Nanobody mutations against carbon monoxide dehydrogenase subunit G

Target, carbon monoxide dehydrogenase subunit G from Metallosphaera (possibly a single domain of it): MSKIGGVEKVRDNDKAMTFLSDYRNLLECIPGVRRMESGRFVVEASIGPMRVELSGEVKEHKVTGRQVTNLMEVLGPGLTLVIKTIVEVGDNELNWSADYDISGALAKALQNTIGREAERVSRQIISCTVSKINAK

Starting nanobody: QVKLQQSGGGLVQPGGSLRLSCAASESISSIDLMGWYRQAPGNQRELVATIVRGRYPLYADSVKGRFTISRDNAKNTVYLQMNNLEPGDTAVYYCNLIVEDSSGVYLDYWGQGTQVTVSS

The site on the target comprised a helix (Ala105, Leu106, Lys108, Ala109, Leu110), strand residues Met50, Arg51 and Val52, and loop residues Pro49, Pro77, Gly78 and Gly104. All structures and binding effects described here were computed, not measured. Numbering runs sequentially along each chain, with no antibody scheme.

At the start, the nanobody met the helix with Leu33 in CDR1, Leu58 in CDR2, and Ile98 and Tyr106 in CDR3, while its Val52 and Tyr56 rested on target Pro77. In the framework, Tyr37 hydrogen-bonded to the backbone of target Ala109, Leu47 lay against target Met50 and Leu110, and Ala60 and Asp61 engaged the target around Pro49 and Arg51. Every mutation below was in the nanobody, and each design was compared with the template, meaning the best design up to that point.

1. Thr50Glu ranked far lower than the starting nanobody, which remained the template. This CDR2 threonine had only grazed target Leu106, and with glutamate the complex could not be placed reliably. The neighbouring target surface is nonpolar, so a likely cause was the cost of burying a carboxylate with no partner to replace its water.

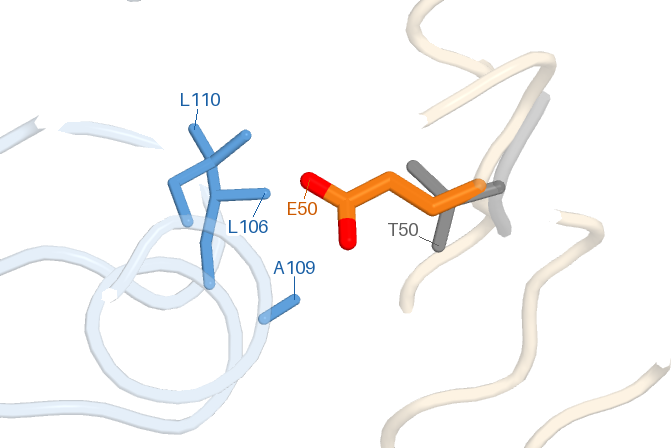
Thr50Glu laid onto the earlier pose near target Leu106, Ala109 and Leu110, with the old side chain gray, the new one orange and target residues blue. The close-ups each come from a single predicted structure, whose polar contacts are dashed; the description keeps to bonds found in a majority of the models.

2. Val105Glu ranked higher and became the template. Neither side chain made a lasting contact with the target from this CDR3 position. Glutamate may suit a water-facing spot better than valine, but the contacts did not explain the gain.

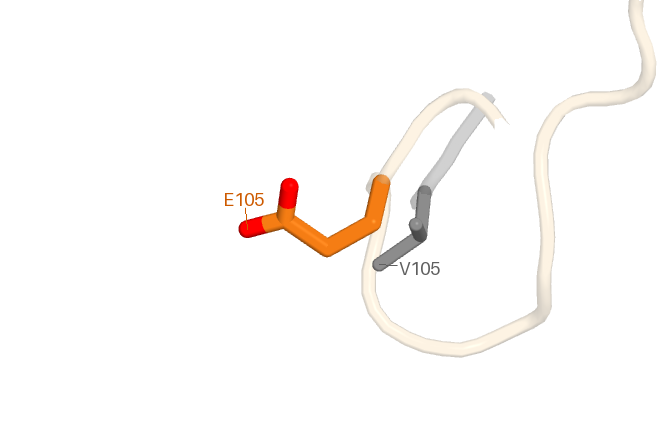
Val105Glu, with no target residue near enough to draw.

3. With Pro57Leu the design ranked higher, and the leucine was carried forward. This CDR2 position stayed off the target before and after. It lies between the nanobody's Tyr56 and Leu58, so removing proline's backbone constraint may have helped those neighbours settle.

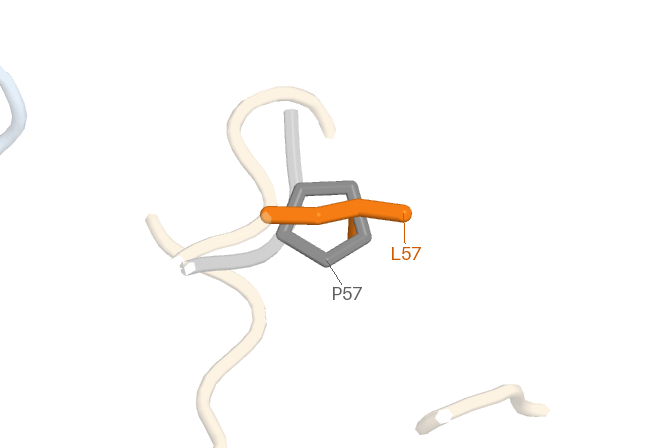
Pro57Leu, with no target residue in drawing range.

4. Asp108Gly left the ranking about the same and was not kept. The CDR3 aspartate had brushed target Lys108, and glycine lost that contact. Although the charges were complementary, such a glancing encounter apparently contributed little.

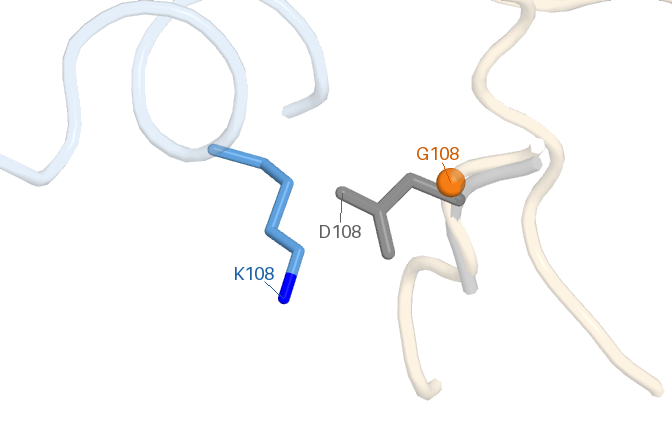
Asp108Gly beside target Lys108.

5. Ser30Asn + Met34Ile + Arg53Glu ranked higher, and all were taken into the template. The two CDR1 positions had no persistent target contact in either form. In CDR2, Glu53 came lightly against target Gly78, which arginine had not done. That small contact hardly explained the result, and no single mutation could be credited.

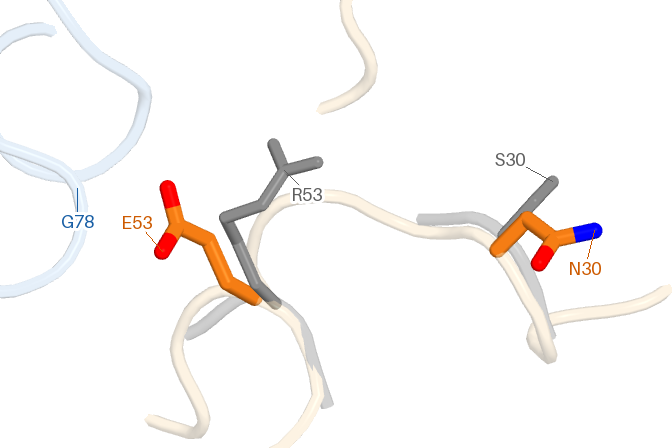
Arg53Glu and Ser30Asn, shown with target Gly78.

6. Asp32Thr + Glu53Asp + Leu57Pro ranked lower and was dropped. Positions 32 and 53 kept their light contacts with target Ala105 and Gly78, respectively, and 57 still had none. Nanobody Tyr56 lost its hold on target Pro77, although nanobody Val52 reached target Leu106 and nanobody Tyr106 hydrogen-bonded to the backbone of target Ala105. The restored proline was a plausible culprit given design 3, but the other mutations may have shared the blame.

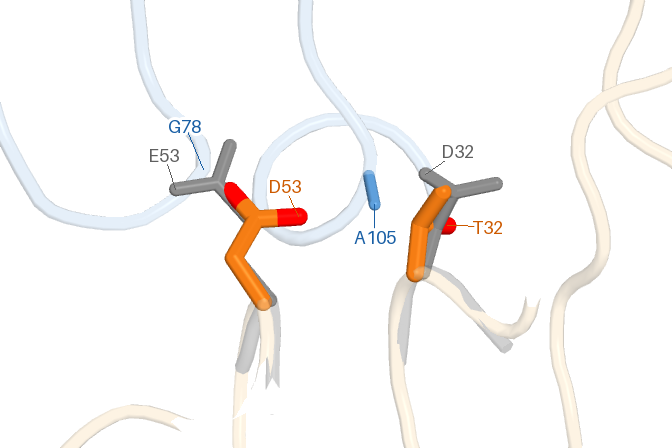
Asp32Thr and Glu53Asp with target Gly78 and Ala105.

7. A lower ranking followed Leu33Trp, so leucine stayed. In CDR1 it had nestled against target Ala105, Leu106 and Ala109, whereas tryptophan gave up Ala105 and reached Leu110. Nanobody Leu58 gained packing with target Met50, but the Tyr37 hydrogen bond to target Ala109, the Asp61 salt bridge to target Arg51 and the Tyr106 contact with target Gly104 all disappeared. The large indole probably shifted the nanobody out of its seat on the helix.

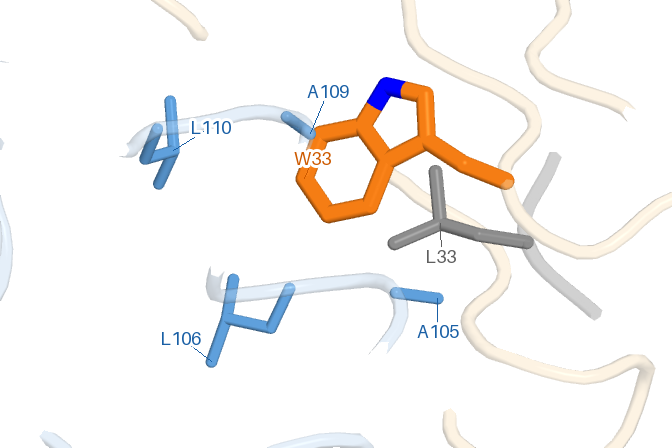
Leu33Trp against target Ala105, Leu106, Ala109 and Leu110.

8. Tyr59Phe + Ile98Arg + Tyr106Leu ranked far lower and was discarded. In CDR2, Phe59 skimmed target Pro49 and Met50 just as tyrosine had. In CDR3, arginine only grazed target Lys108 and Ala109, where isoleucine had fitted closely, and the new leucine kept target Lys108 but lost Gly104 and Ala105. Nanobody Leu58 gained target Pro77, yet Leu33 came away from target Leu106 and Ala109, and Tyr37 lost its hydrogen bond. A positive charge beside a lysine and the removal of a broad ring could both have loosened the grip on the helix, though neither was tested alone.

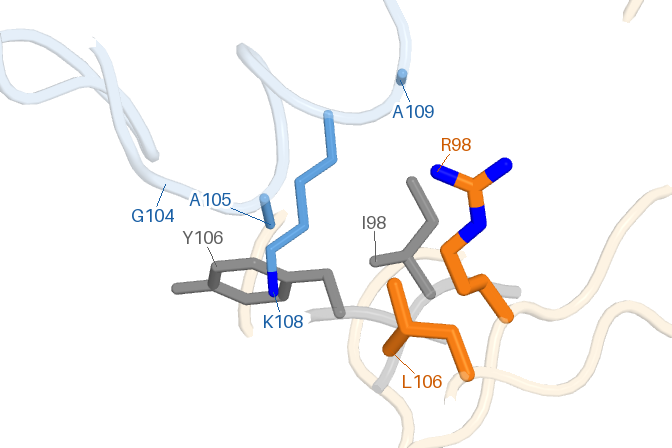
Ile98Arg and Tyr106Leu with target Gly104, Ala105, Lys108 and Ala109.

9. Leu58Ile made no real difference to the ranking, and the template stood. By this stage the CDR2 leucine had only light contacts with target Met50, Val52 and Leu106. Isoleucine sat more firmly against target Met50 and Pro77. Either aliphatic shape seemed to suit this nonpolar patch.

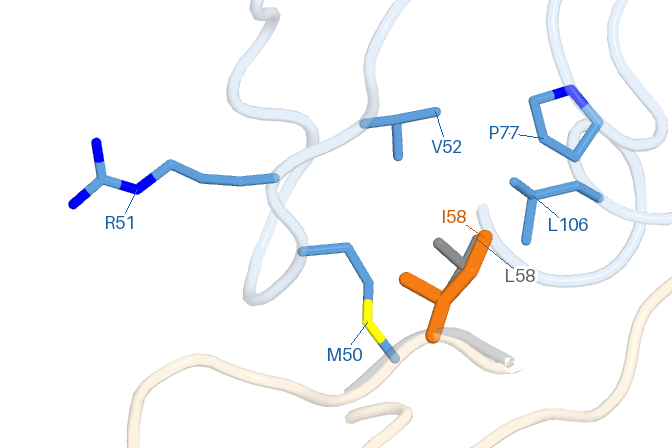
Leu58Ile among target Met50, Arg51, Val52, Pro77 and Leu106.

10. Leu107Val ranked level with the template and was not adopted. Neither residue engaged the target from this CDR3 position, so shortening the side chain had no direct contact to disturb.

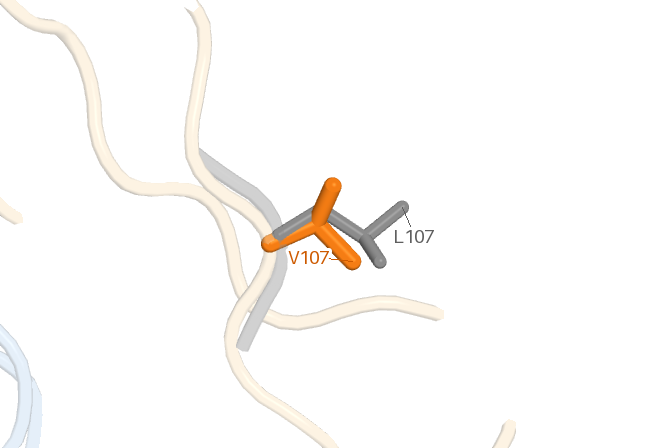
Leu107Val, with no target residue close enough to show.

11. Leu33Val ranked lower, leaving the template unchanged. Valine still met target Ala105 but fell short of Leu106 and Ala109. Nanobody Val52 picked up target Leu106, and nanobody Tyr106 formed a hydrogen bond to the backbone of target Ala105, without making up the loss. Together with the tryptophan result, this suggested that position 33 needed a particular size and shape as well as hydrophobicity.

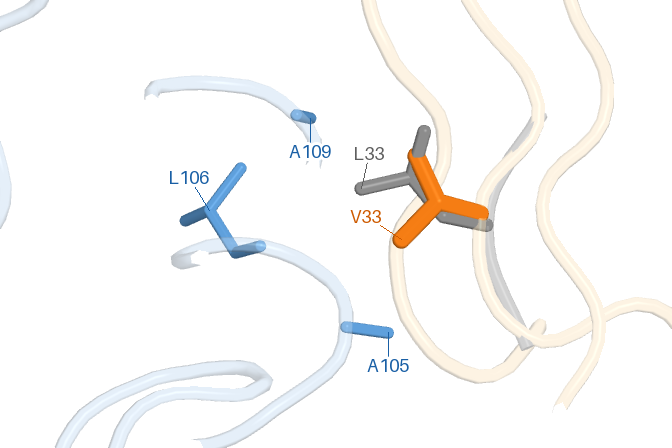
Leu33Val facing target Ala105, Leu106 and Ala109.

12. The ranking held about steady with Thr50Val, and threonine was retained. In the current template it lightly touched target Met50, while valine lightly touched target Leu106. Valine has nearly the same shape without the hydroxyl, so that group looked dispensable. Glutamate's trouble in design 1 was presumably its charge, its length or both.

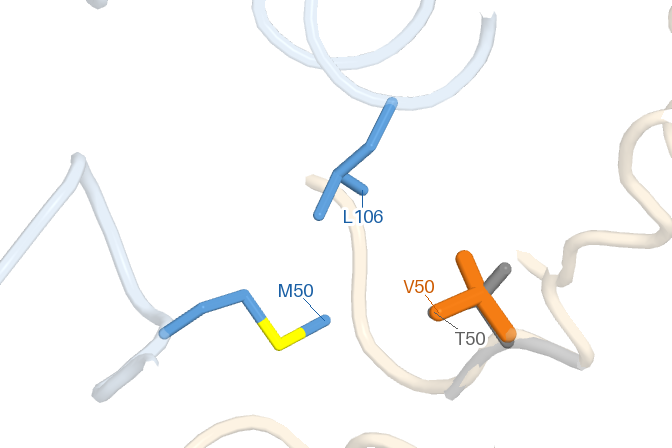
Thr50Val near target Met50 and Leu106.

13. Glu53Gln ranked much like the template and was not carried forward. Glutamate had only brushed target Gly78, whereas glutamine, whose amide can donate hydrogen bonds, formed one to that residue's backbone. The bond may simply have replaced one to water. The negative charge did not appear essential either.

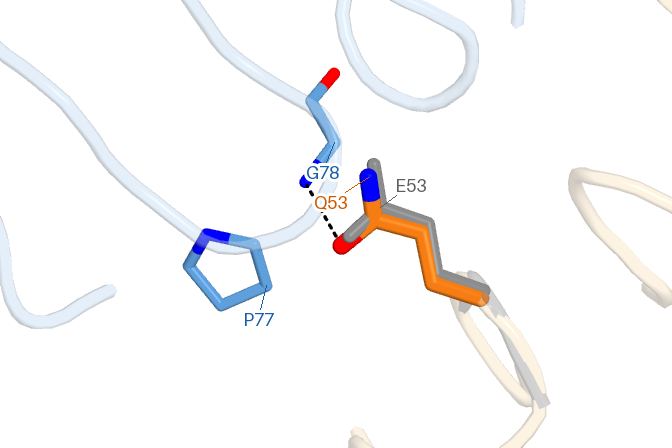
Glu53Gln beside target Pro77 and Gly78.

14. Leu33Pro ranked lower and was set aside. Proline contacted target Ala105 and Lys108 but left Leu106 and Ala109. Nanobody Asp32 gained a backbone hydrogen bond with target Lys108, and nanobody Val52 moved against target Ala105 and Leu106. Meanwhile, Tyr37 lost its bond to target Ala109, and Tyr106 lifted off target Gly104 and Ala105. The short, rigid ring apparently could not span the helix face as leucine did.

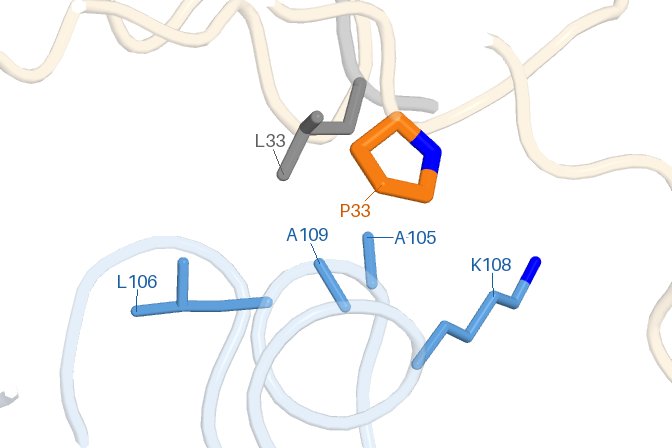
Leu33Pro with target Ala105, Leu106, Lys108 and Ala109.

15. Tyr56Val also ranked lower, so tyrosine was kept. Both side chains rested on target Pro77 from CDR2, and the valine design even added a hydrogen bond between nanobody Glu53 and the backbone of target Gly78. No lost contact accounted for the drop. Aromatic faces stack well on proline, however, and valine probably covered less of its ring.

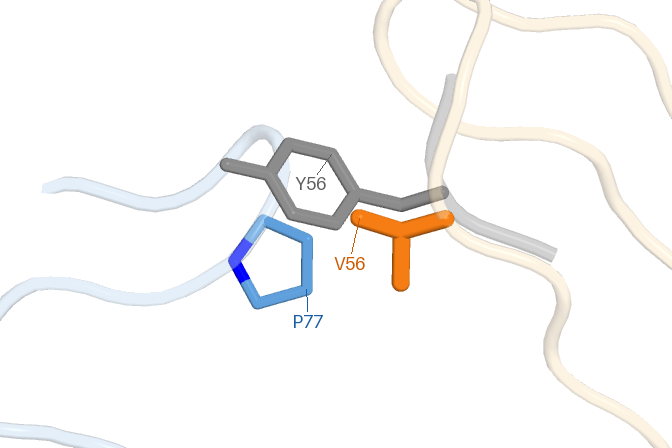
Tyr56Val against target Pro77.

16. Asn30Gly had little effect on the ranking, and asparagine remained. This CDR1 position was clear of the target with either residue. The result suggested that the asparagine side chain was not needed for the gain in design 5.

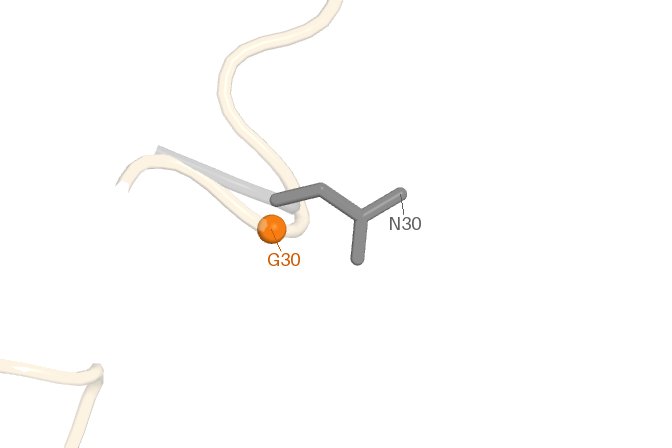
Asn30Gly, with no target residue near enough to appear.

17. With Asp32Arg the ranking was essentially unchanged, as was the template. Both residues just skimmed target Ala105 from CDR1, and nanobody Val52 gained a contact with target Leu106. Tolerance of a full charge reversal suggested that this side chain mostly faced water.

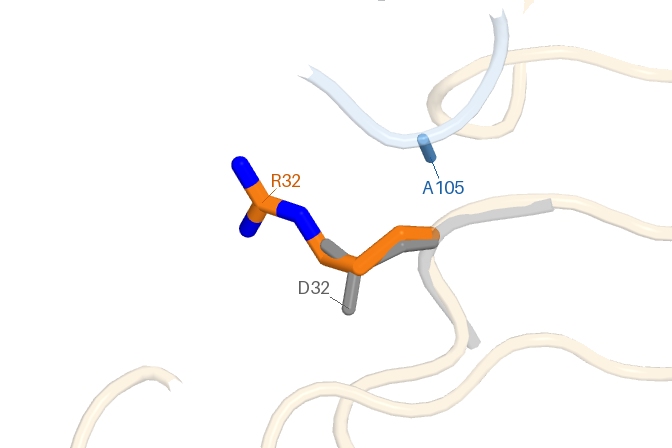
Asp32Arg next to target Ala105.

The best overall was design 5, carrying Ser30Asn + Met34Ile + Arg53Glu + Pro57Leu + Val105Glu. It ranked far higher than the starting nanobody and had a confidently predicted interface.

Final nanobody: QVKLQQSGGGLVQPGGSLRLSCAASESISNIDLIGWYRQAPGNQRELVATIVEGRYLLYADSVKGRFTISRDNAKNTVYLQMNNLEPGDTAVYYCNLIVEDSSGEYLDYWGQGTQVTVSS

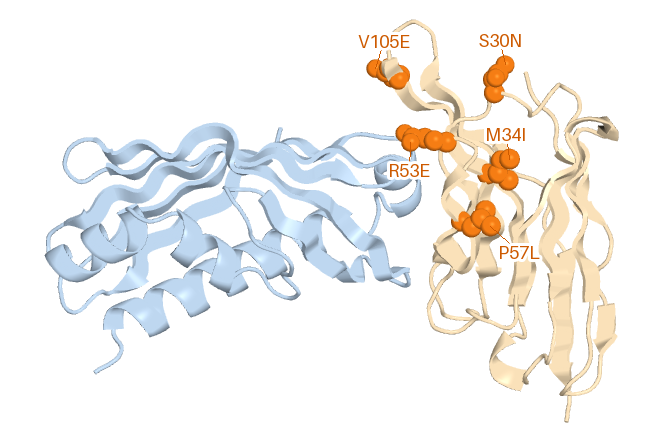
The final complex, with the target pale blue, the nanobody pale orange and the side chains that differ from the start as orange spheres.

For this target, the predictions favored a close, largely nonpolar fit on the helix. Nanobody position 33 did best with leucine, spanning target Ala105, Leu106 and Ala109. Ile98 and Tyr106 extended that cover over target Lys108 and Gly104, although the evidence for them came from a combined design. Target Pro77 was better served by tyrosine than valine at nanobody position 56, with Val52 alongside. Position 50 accepted small, uncharged threonine or valine, and position 58 accepted leucine or isoleucine.

The framework supplied the rest of the modelled interface: Tyr37 bonding to the backbone of target Ala109, Leu47 against target Met50 and Leu110, Ala60 against target Pro49, and Asp61 with a backbone hydrogen bond to target Pro49 and a salt bridge to target Arg51. These were never mutated, so their importance was inferred from the structures.

The predictions argued against glutamate at nanobody position 50, larger or smaller replacements for Leu33, and changing Ile98 and Tyr106 together as in design 8. They favored keeping Leu57 and Glu105, even though neither held a steady target contact, and left some freedom at positions 30, 32, 53, 107 and 108. An extra hydrogen bond was not enough by itself to improve predicted binding.